# Side-chain changes in a nanobody designed against an antibiotic biosynthesis monooxygenase

The target was an antibiotic biosynthesis monooxygenase from Actinomycetes.

Target sequence: MPTVVATIWPKAEHRQAVVDVFRAVVPKVHEEDGCELYALHEADDRLVLVEQWTSGDALQAHLDGPTIVELNAGLNGRTERQADVVIMSPVPLGDPGKGVVVG

Starting nanobody, numbered sequentially along the chain: EVQLVESGGGLVQPGGSLRLSCTTSTSISNFYRLGWYRQAPGKQRELVASIIGDSITKYADSMKGRFTISRDNARNTVFLEMNNLTTEDTAVYYCNAKALFPTGPKSDYWGQGTQVTVSS

This is the structural model for those sequences.
């Protein structure tokens, strides 16, 4: 069950436009098979997606799918740098309800 | 601009092995997916192997068990180990890298290819 953290650095003048792209696309991602979590977060100068997928195959299908095409198109020209993507496996510790990203 | 340079191709006898390398001009960690594709004369380009992140791999059915994709982030290199080669593996092998949410219009990068020839 892969966990993904993707960090996006919107240009300051485009931050809201980037959020609006995600507003349109995130509901579609939630309908994709194997999507257990796809949650956008804001921080100082960046946006962070936290994701959970049921399998590597589900994640691969998502990354090949139309929602990624739509996101790439909508973010084009609106970011300071290419997104940073970390794909991880859980290290379950302590309380199962608190020690893993739910999925 | 991102550049991918393949190496390690050449002539090998049936049953032999080769290791292909692809070095990127930027950090390999900038790409969510790295892959190897091949194109034999008169055929369409086909997936050989891909890797997402450090460990999520996919192989074409005919390569499974014979080929292994791996990456070395410190050396900005992705590898394809090819074992038990047959004449049907003769093709130009291309490295491919995909960026997520790139700053420009291009999210898909290809090398120039390296020839693998399996012949007795």
């Amino acid at each position: 069950m892969p966990t993904v953290v993707a960090t996006i650095w919107p240009k300051a003048e485009h931050r809201q436009a980037v959020v609006d792209v995600f507003r349109a696309v995130v509901p579609k991602v939630h309908e994709e098979d194997g999507c257990e979590l796809y949650a956008l977060h804001e921080a100082d100068d960046r946006l962070v997606l936290v994701e959970q997928w049921t399998s590597g195959d589900a994640l691969q299908a998502h990354l090949d799918g139309p929602t990624i095409v739509e996101l790439n198109a909508g973010l084009n020209g609106r970011t300071e740098r290419q997104a940073d993507v970390v794909i991880m496996s859980p290290v379950p510790l302590g309380d199962p309800g608190k020690g893993v990203v739910v999925g | 601009e991102v550049q991918l340079v393949e190496s390690g191709g050449g002539l090998v006898q049936p049953g032999g092995s080769l290791r292909l390398s692809c070095t990127t001009s930027t950090s390999i960690s900038n790409f969510y997916r790295l892959g190897w594709y091949r194109q034999a004369p008169g055929k369409q380009r086909e997936l050989v192997a891909s890797i997402i992140g450090d460990s999520i791999t996919k192989y074409a059915d005919s390569m499974k068990g014979r080929f292994t994709i791996s990456r070395d982030n410190a050396r900005n290199t992705v590898f394809l180990e090819m074992n038990n080669l047959t004449t049907e593996d003769t093709a130009v092998y291309y490295c491919n890298a995909k960026a997520l949410f790139p700053t420009g219009p291009k999210s898909d990068y290809w090398g120039q290819g390296t020839q693998v020839t399996v012949s007795s």

All structures and effects on binding described here were computed, not measured.

## Trial 1: Leu100Phe

Leu100Phe, in the binder's CDR3, ranked worse than the starting design. Leucine had rested against target Ile68 and Val85, with its backbone hydrogen-bonded to that of target Ala83. Phenylalanine kept the nonpolar contacts and also reached target Leu63, but the backbone bond disappeared, as did the one between binder Phe101 and target Asn72. The larger ring may have pushed the loop out of register. Leucine was retained.

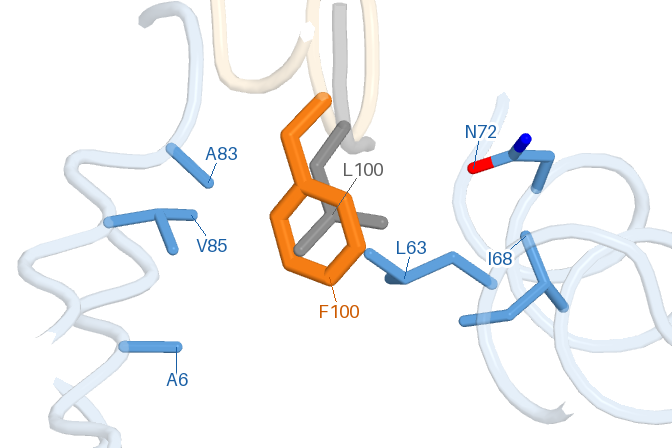
Leu100Phe, with the old side chain in gray, the new one in orange and target residues, including Leu63, Ile68, Ala83 and Val85, in blue. In every panel, a dashed line is a polar contact in that particular model; some don't hold up in repeat predictions, and the text doesn't count them.

## Trial 2: Lys58Leu + Phe101Val

Lys58Leu in CDR2 and Phe101Val in CDR3 were together predicted to be strongly deleterious and were discarded. Binder Lys58 had only grazed target Gln60, whereas Phe101 had occupied a hydrophobic pocket lined by target Ile8, Phe22, Leu71, Leu75 and Ala83. The variant could not be placed reliably on the target. Valine was plausibly too short for the pocket, although the two changes were not separated.

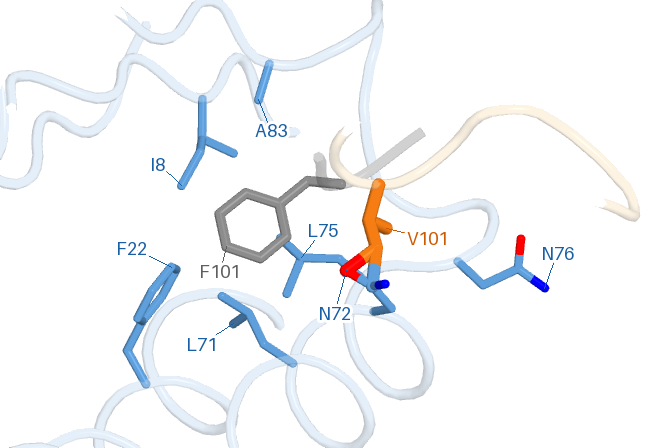
Phe101Val among target Ile8, Phe22, Leu71, Leu75 and Ala83.

## Trial 3: Leu100Asn

The predicted effect of Leu100Asn in CDR3 was positive, and the variant became the best design so far. Asparagine gave up leucine's contact with target Ile68 but stayed against Val85, hydrogen-bonded to the backbone of Ala83 and used its own backbone to bond to Gln82. Further along the loop, binder Pro102 met target Leu75 and the backbone of binder Thr103 bonded to target Asn72, although Phe101 lost some pocket contacts. A small amide probably suited the exposed backbone of this target strand better than leucine or phenylalanine, whose side chains cannot form such bonds.

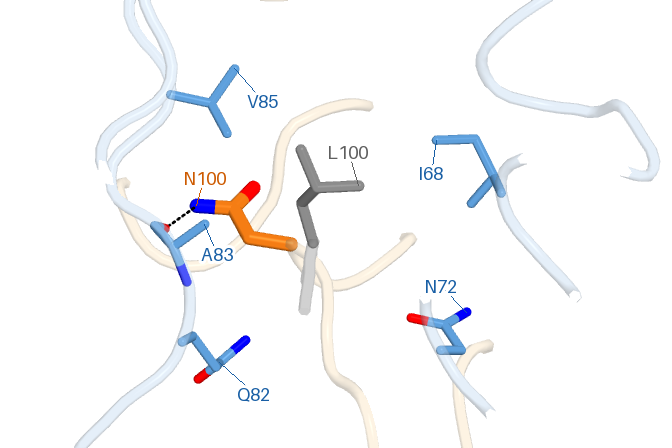
Leu100Asn beside target Gln82, Ala83 and Val85.

## Trial 4: Pro102Thr

Added to the Leu100Asn design, Pro102Thr in CDR3 ranked far worse. Proline had lain against target Leu75 and Thr79, while threonine only brushed the surface, and the bond from binder Thr103 to target Asn72 was lost. The proline ring probably supplied both a nonpolar contact and a backbone restraint that positioned its neighbors.

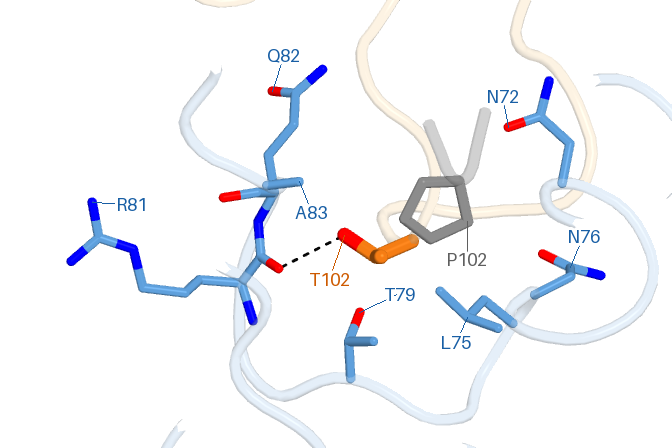
Pro102Thr near target Asn72, Leu75 and Thr79.

## Trial 5: Phe101Gly

With Phe101Gly in CDR3, the nanobody was much less likely to bind, by the model. The change removed the ring that had contacted target Ile8, Leu75 and Ala83, and no dependable complex emerged. Glycine could in principle still pair with the backbone of target Ala83, so the likelier causes were an empty pocket and a looser loop.

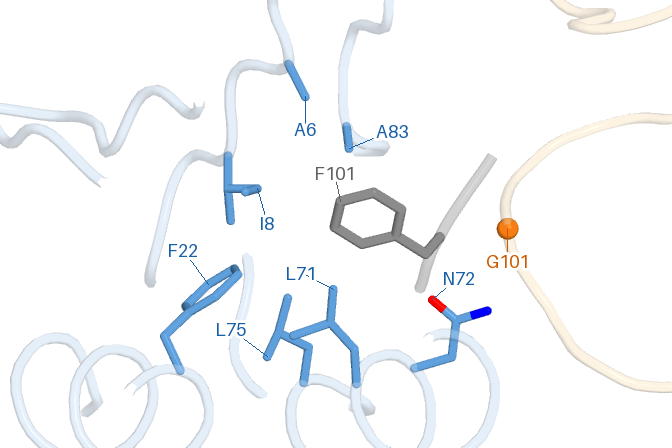
Phe101Gly with target Ile8, Leu71, Leu75 and Ala83.

## Trial 6: Phe101Asp

Phe101Asp, at the same binder position, had a large negative predicted effect. The binding geometry was again uncertain. Aspartate offers little nonpolar surface to target Ile8 and Leu75, and burying its charge between them would be expected to carry a high desolvation cost.

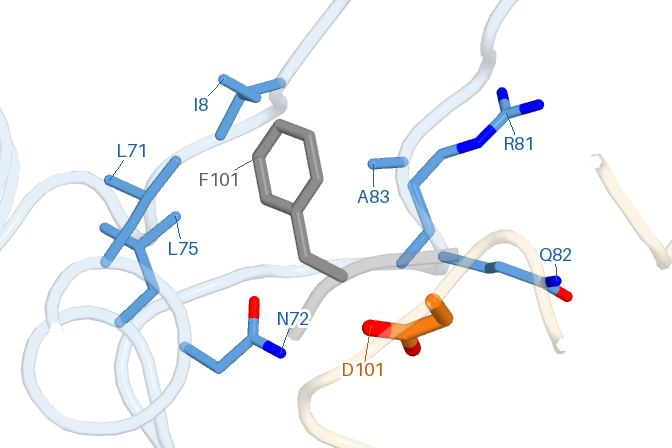
Phe101Asp with target Ile8, Leu75, Arg81 and Ala83.

## Trial 7: Tyr32Leu + Pro102Gly

The combination of Tyr32Leu in CDR1 and Pro102Gly in CDR3 ranked worse than the best design so far. Leucine touched target Leu63, Val85 and Ile87 but could not reproduce tyrosine's hydrogen bond to the Leu63 backbone. Glycine exchanged proline's packing against target Leu75 and Thr79 for backbone bonds to Asn72 and Thr79, while binder Thr103 lost its own bond to target Asn72. The new contacts apparently did not offset the missing hydroxyl, the added flexibility, or both.

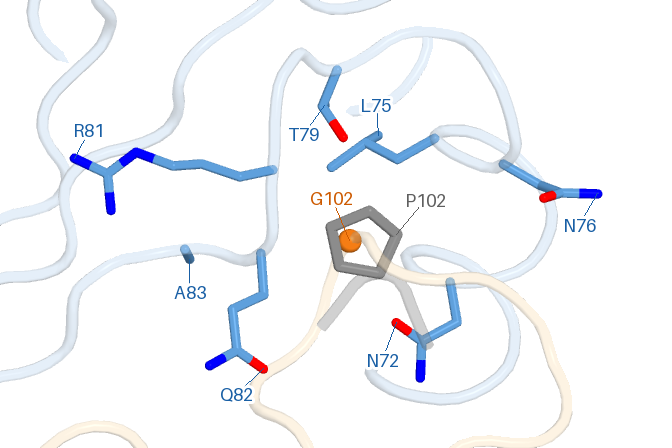
Pro102Gly near target Asn72, Leu75 and Thr79.

## Trial 8: Ser50Gly

Ser50Gly in CDR2 was predicted to be neutral and was not carried forward. Serine had scarcely reached target Gln60, and glycine made no persistent contact, although binder Arg33 now leaned on that glutamine. The serine side chain seemed to contribute little.

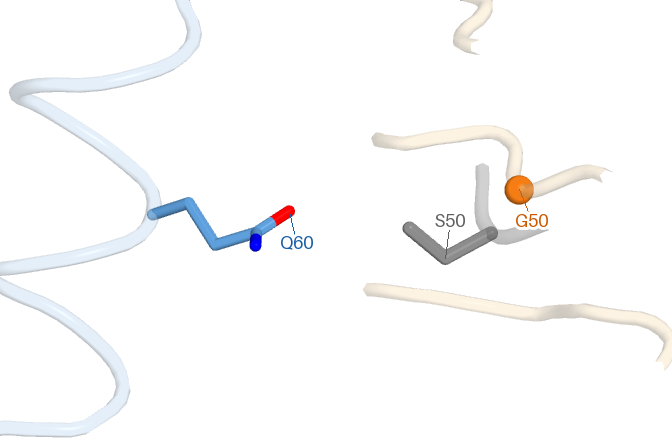
Ser50Gly beside target Gln60.

## Trial 9: Thr103Asn

Thr103Asn in CDR3 ranked far worse than the best design so far. Threonine had bonded to target Asn72 through its backbone, and the variant had no trustworthy placement. Because asparagine has the same backbone groups, the contacts did not explain the result. Threonine's branched side chain may have helped shape the loop.

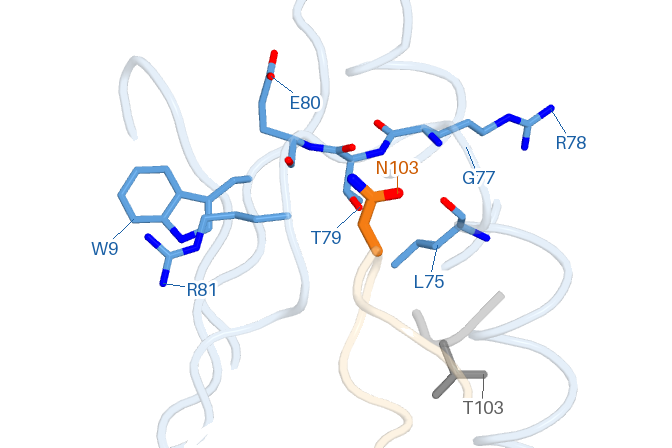
Thr103Asn, laid onto the earlier design's pose, near target Leu75, Thr79 and Arg81.

## Trial 10: Ile52Leu

Ile52Leu in CDR2 was predicted to be beneficial and joined Leu100Asn in the best design so far. Isoleucine had contacted target Gln60 and Leu63. Leucine instead settled against Gly56 and Leu59, earlier in that target helix, and Ile87 on a strand. Binder Arg33 also gained a hydrogen bond to target Gln60, and binder Lys58 a salt bridge with target Asp57. Since the two side chains are isomers, the gain probably came from shape: moving the branch away from the backbone may have seated CDR2 better against the helix.

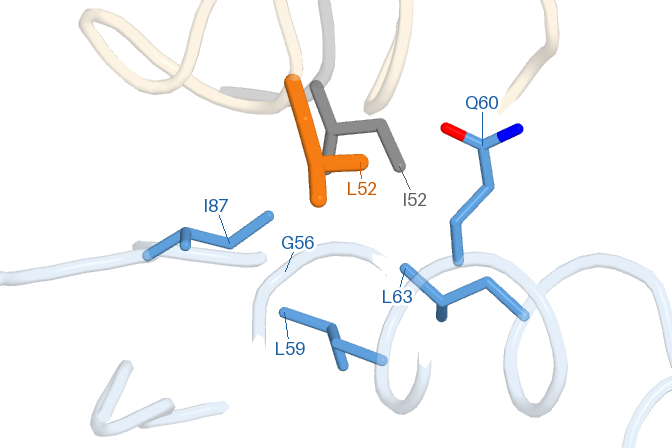
Ile52Leu among target Gly56, Leu59, Gln60, Leu63 and Ile87.

## Trial 11: Leu52Ile + Gly53Glu

The predicted effect of Leu52Ile + Gly53Glu in CDR2 was strongly negative. Binder Leu52 had fitted against target Gly56, Leu59 and Ile87, with Gly53 just skimming the last of these, but the variant could not be positioned with confidence. Isoleucine had supported a defined complex in the otherwise identical Leu100Asn design, which pointed to glutamate as the main problem. Its bulk and charge may have been unwelcome beside target Ile87.

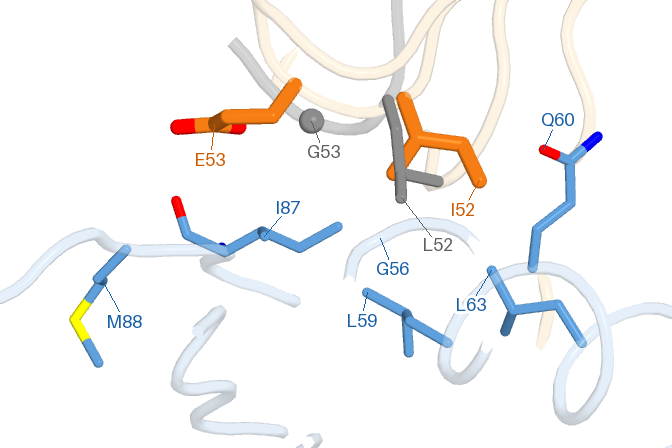
Leu52Ile + Gly53Glu near target Gly56, Leu59 and Ile87.

## Trial 12: Leu52Phe

Leu52Phe made the nanobody far less likely to bind, by the model. The ring lay against target Gln60 and Leu63, abandoning leucine's contacts with Gly56, Leu59 and Ile87, and binder Tyr32's CDR3 counterpart in the interface, Phe101, lost touch with target Ile68. Hydrophobicity alone seemed insufficient at position 52, where phenylalanine was probably too large for the niche that leucine occupied.

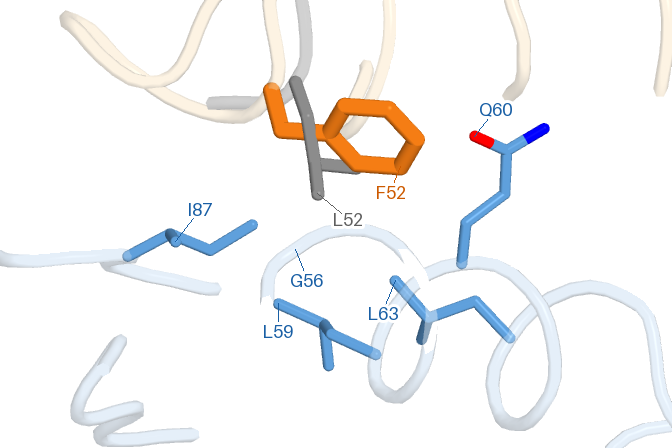
Leu52Phe among target Leu59, Gln60, Leu63 and Ile87.

## Trial 13: Gly53Pro

Gly53Pro in CDR2 ranked far worse. Proline pressed against target Ile87, which glycine had hardly reached, and so did binder Asp54. However, binder Leu52 parted from target Gly56, and the salt bridge from binder Lys58 to target Asp57 broke. Together with the glutamate variant, this suggested that the loop needed glycine's small size or backbone freedom.

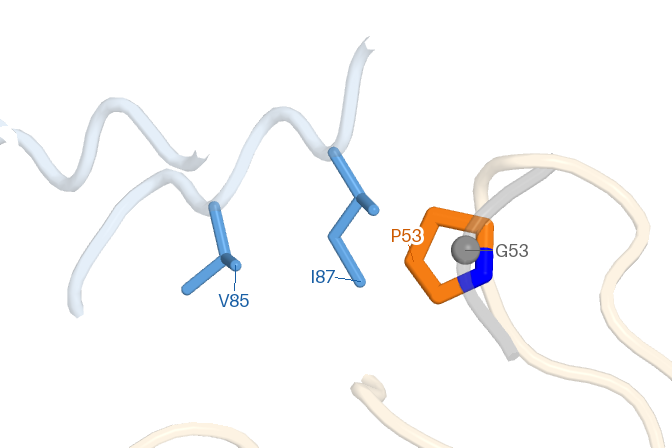
Gly53Pro beside target Val85 and Ile87.

## Trial 14: Leu52Asn + Thr103Ser

Leu52Asn in CDR2, combined with Thr103Ser in CDR3, was predicted to be highly deleterious. No reliable arrangement of the complex was found. Asparagine put a polar group where leucine had met target Leu59 and Ile87, and serine removed the branch from the residue whose backbone had bonded to target Asn72. Either change, or both, could have been responsible.

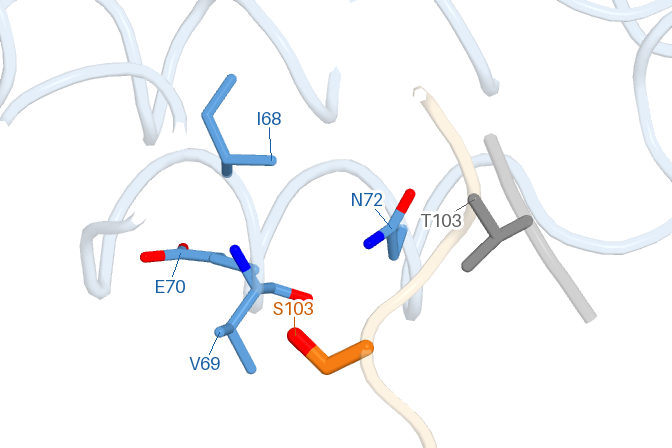
Thr103Ser, laid onto the earlier design's pose, near target Ile68, Val69, Glu70 and Asn72.

## Trial 15: Lys98His

A large negative effect was predicted for Lys98His in CDR3. Lysine had been in only marginal contact with target Asp64, and histidine found no steady partner. Contacts also disappeared between binder Asn30 and target Gln82, and from binder Phe101 and Pro102 to target Ile8 and Leu75, respectively. The effect may therefore have been indirect, through loop shape, or reflected the loss of positive charge near the aspartate.

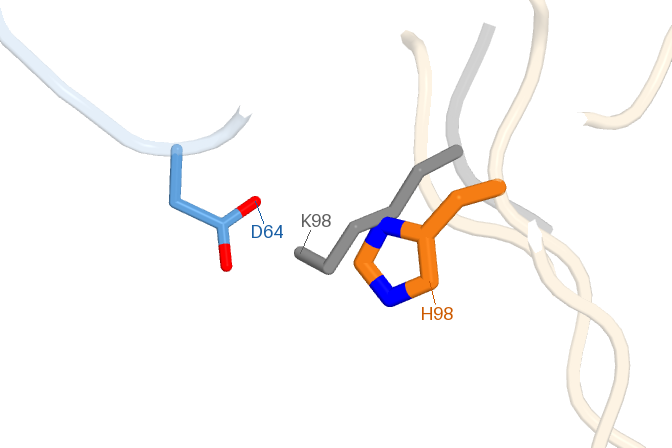
Lys98His beside target Asp64.

## Trial 16: Tyr32Thr

Tyr32Thr in CDR1 ranked far worse than the best design so far. Tyrosine had rested on target Leu63 and hydrogen-bonded to its backbone and to Asp64. Threonine contacted only target Val85, and binder Asn30, Arg33 and Leu52 all lost packing. Like leucine earlier, it probably lacked the reach to place a polar group against the target helix.

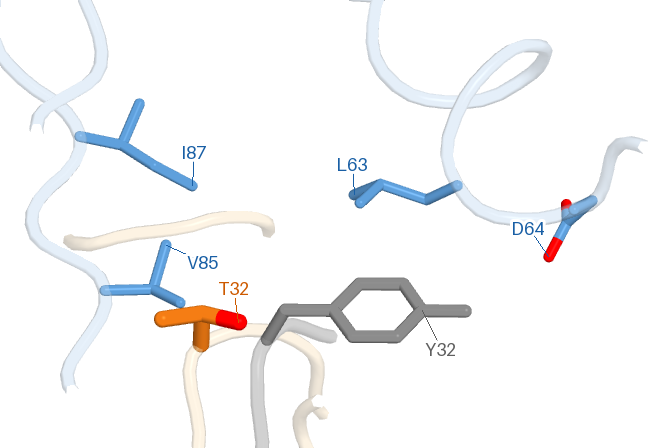
Tyr32Thr with target Leu63, Asp64, Val85 and Ile87.

## Trial 17: Arg33Leu + Phe101Tyr

Arg33Leu in CDR1 together with Phe101Tyr in CDR3 ranked better, and both changes were kept. Leucine stayed against target Gln60 without arginine's hydrogen bond. Tyrosine no longer touched target Ile8 but preserved the contacts with Ile68, Leu71, Leu75 and Ala83, including the backbone pairing with Ala83. Binder Lys98 gained a salt bridge with target Asp64, perhaps because a competing positive charge had been removed. Neither change was tested alone, so the gain could not be assigned to one of them.

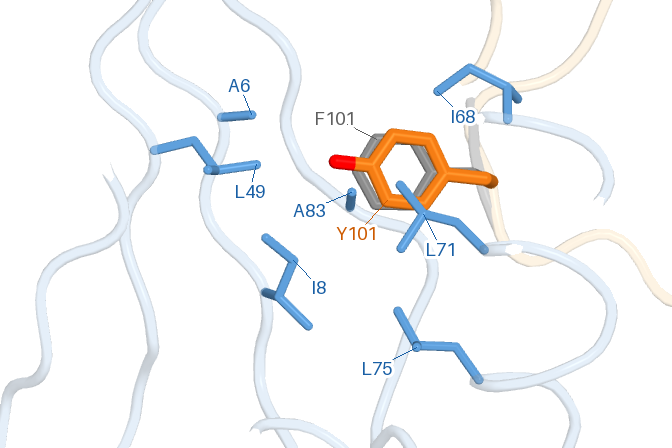
Phe101Tyr among target Ile8, Ile68, Leu71, Leu75 and Ala83.

## Arg33Leu + Ile52Leu + Leu100Asn + Phe101Tyr

The best design overall carried these four changes. It ranked far better than the starting nanobody, and its interface was predicted with confidence.

Final sequence: EVQLVESGGGLVQPGGSLRLSCTTSTSISNFYLLGWYRQAPGKQRELVASILGDSITKYADSMKGRFTISRDNARNTVFLEMNNLTTEDTAVYYCNAKANYPTGPKSDYWGQGTQVTVSS

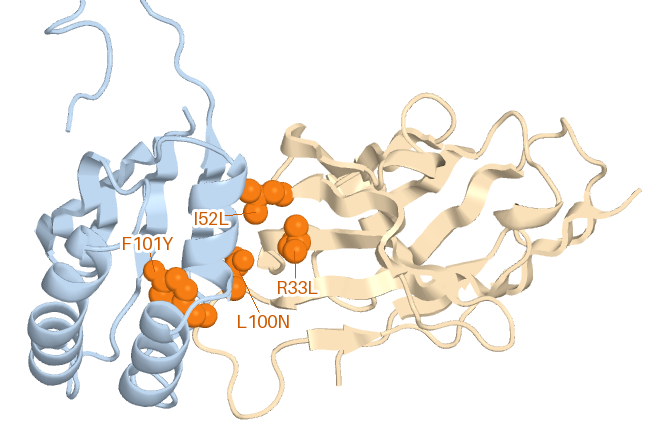
The final complex, with the target in pale blue, the binder in pale orange and the side chains that differ from the start as orange spheres.

In CDR3, the predictions favored an aromatic residue at binder position 101, filling the pocket formed by target Ile68, Leu71, Leu75 and Ala83. Beside it, they favored a small hydrogen-bonding amide at 100 against target Gln82 and Ala83, proline at 102 against target Leu75 and Thr79, and threonine at 103, bonded to target Asn72.

Along the target helix from Gly56 to Asp64, they favored binder Tyr32 for its reach and hydroxyl, and leucine at 52 followed by glycine at 53. Binder Lys58 and Lys98 paired with target Asp57 and Asp64, respectively, and leucine was accommodated at 33, at least alongside Tyr101.

The predictions argued against small or charged residues at binder position 101, phenylalanine at 52 or 100, and the tested replacements of Tyr32, Gly53, Lys98, Pro102 and Thr103, some of which were seen only in pairs. Added nonpolar contact was not favored where it appeared to displace a loop from its existing hydrogen bonds or salt bridges.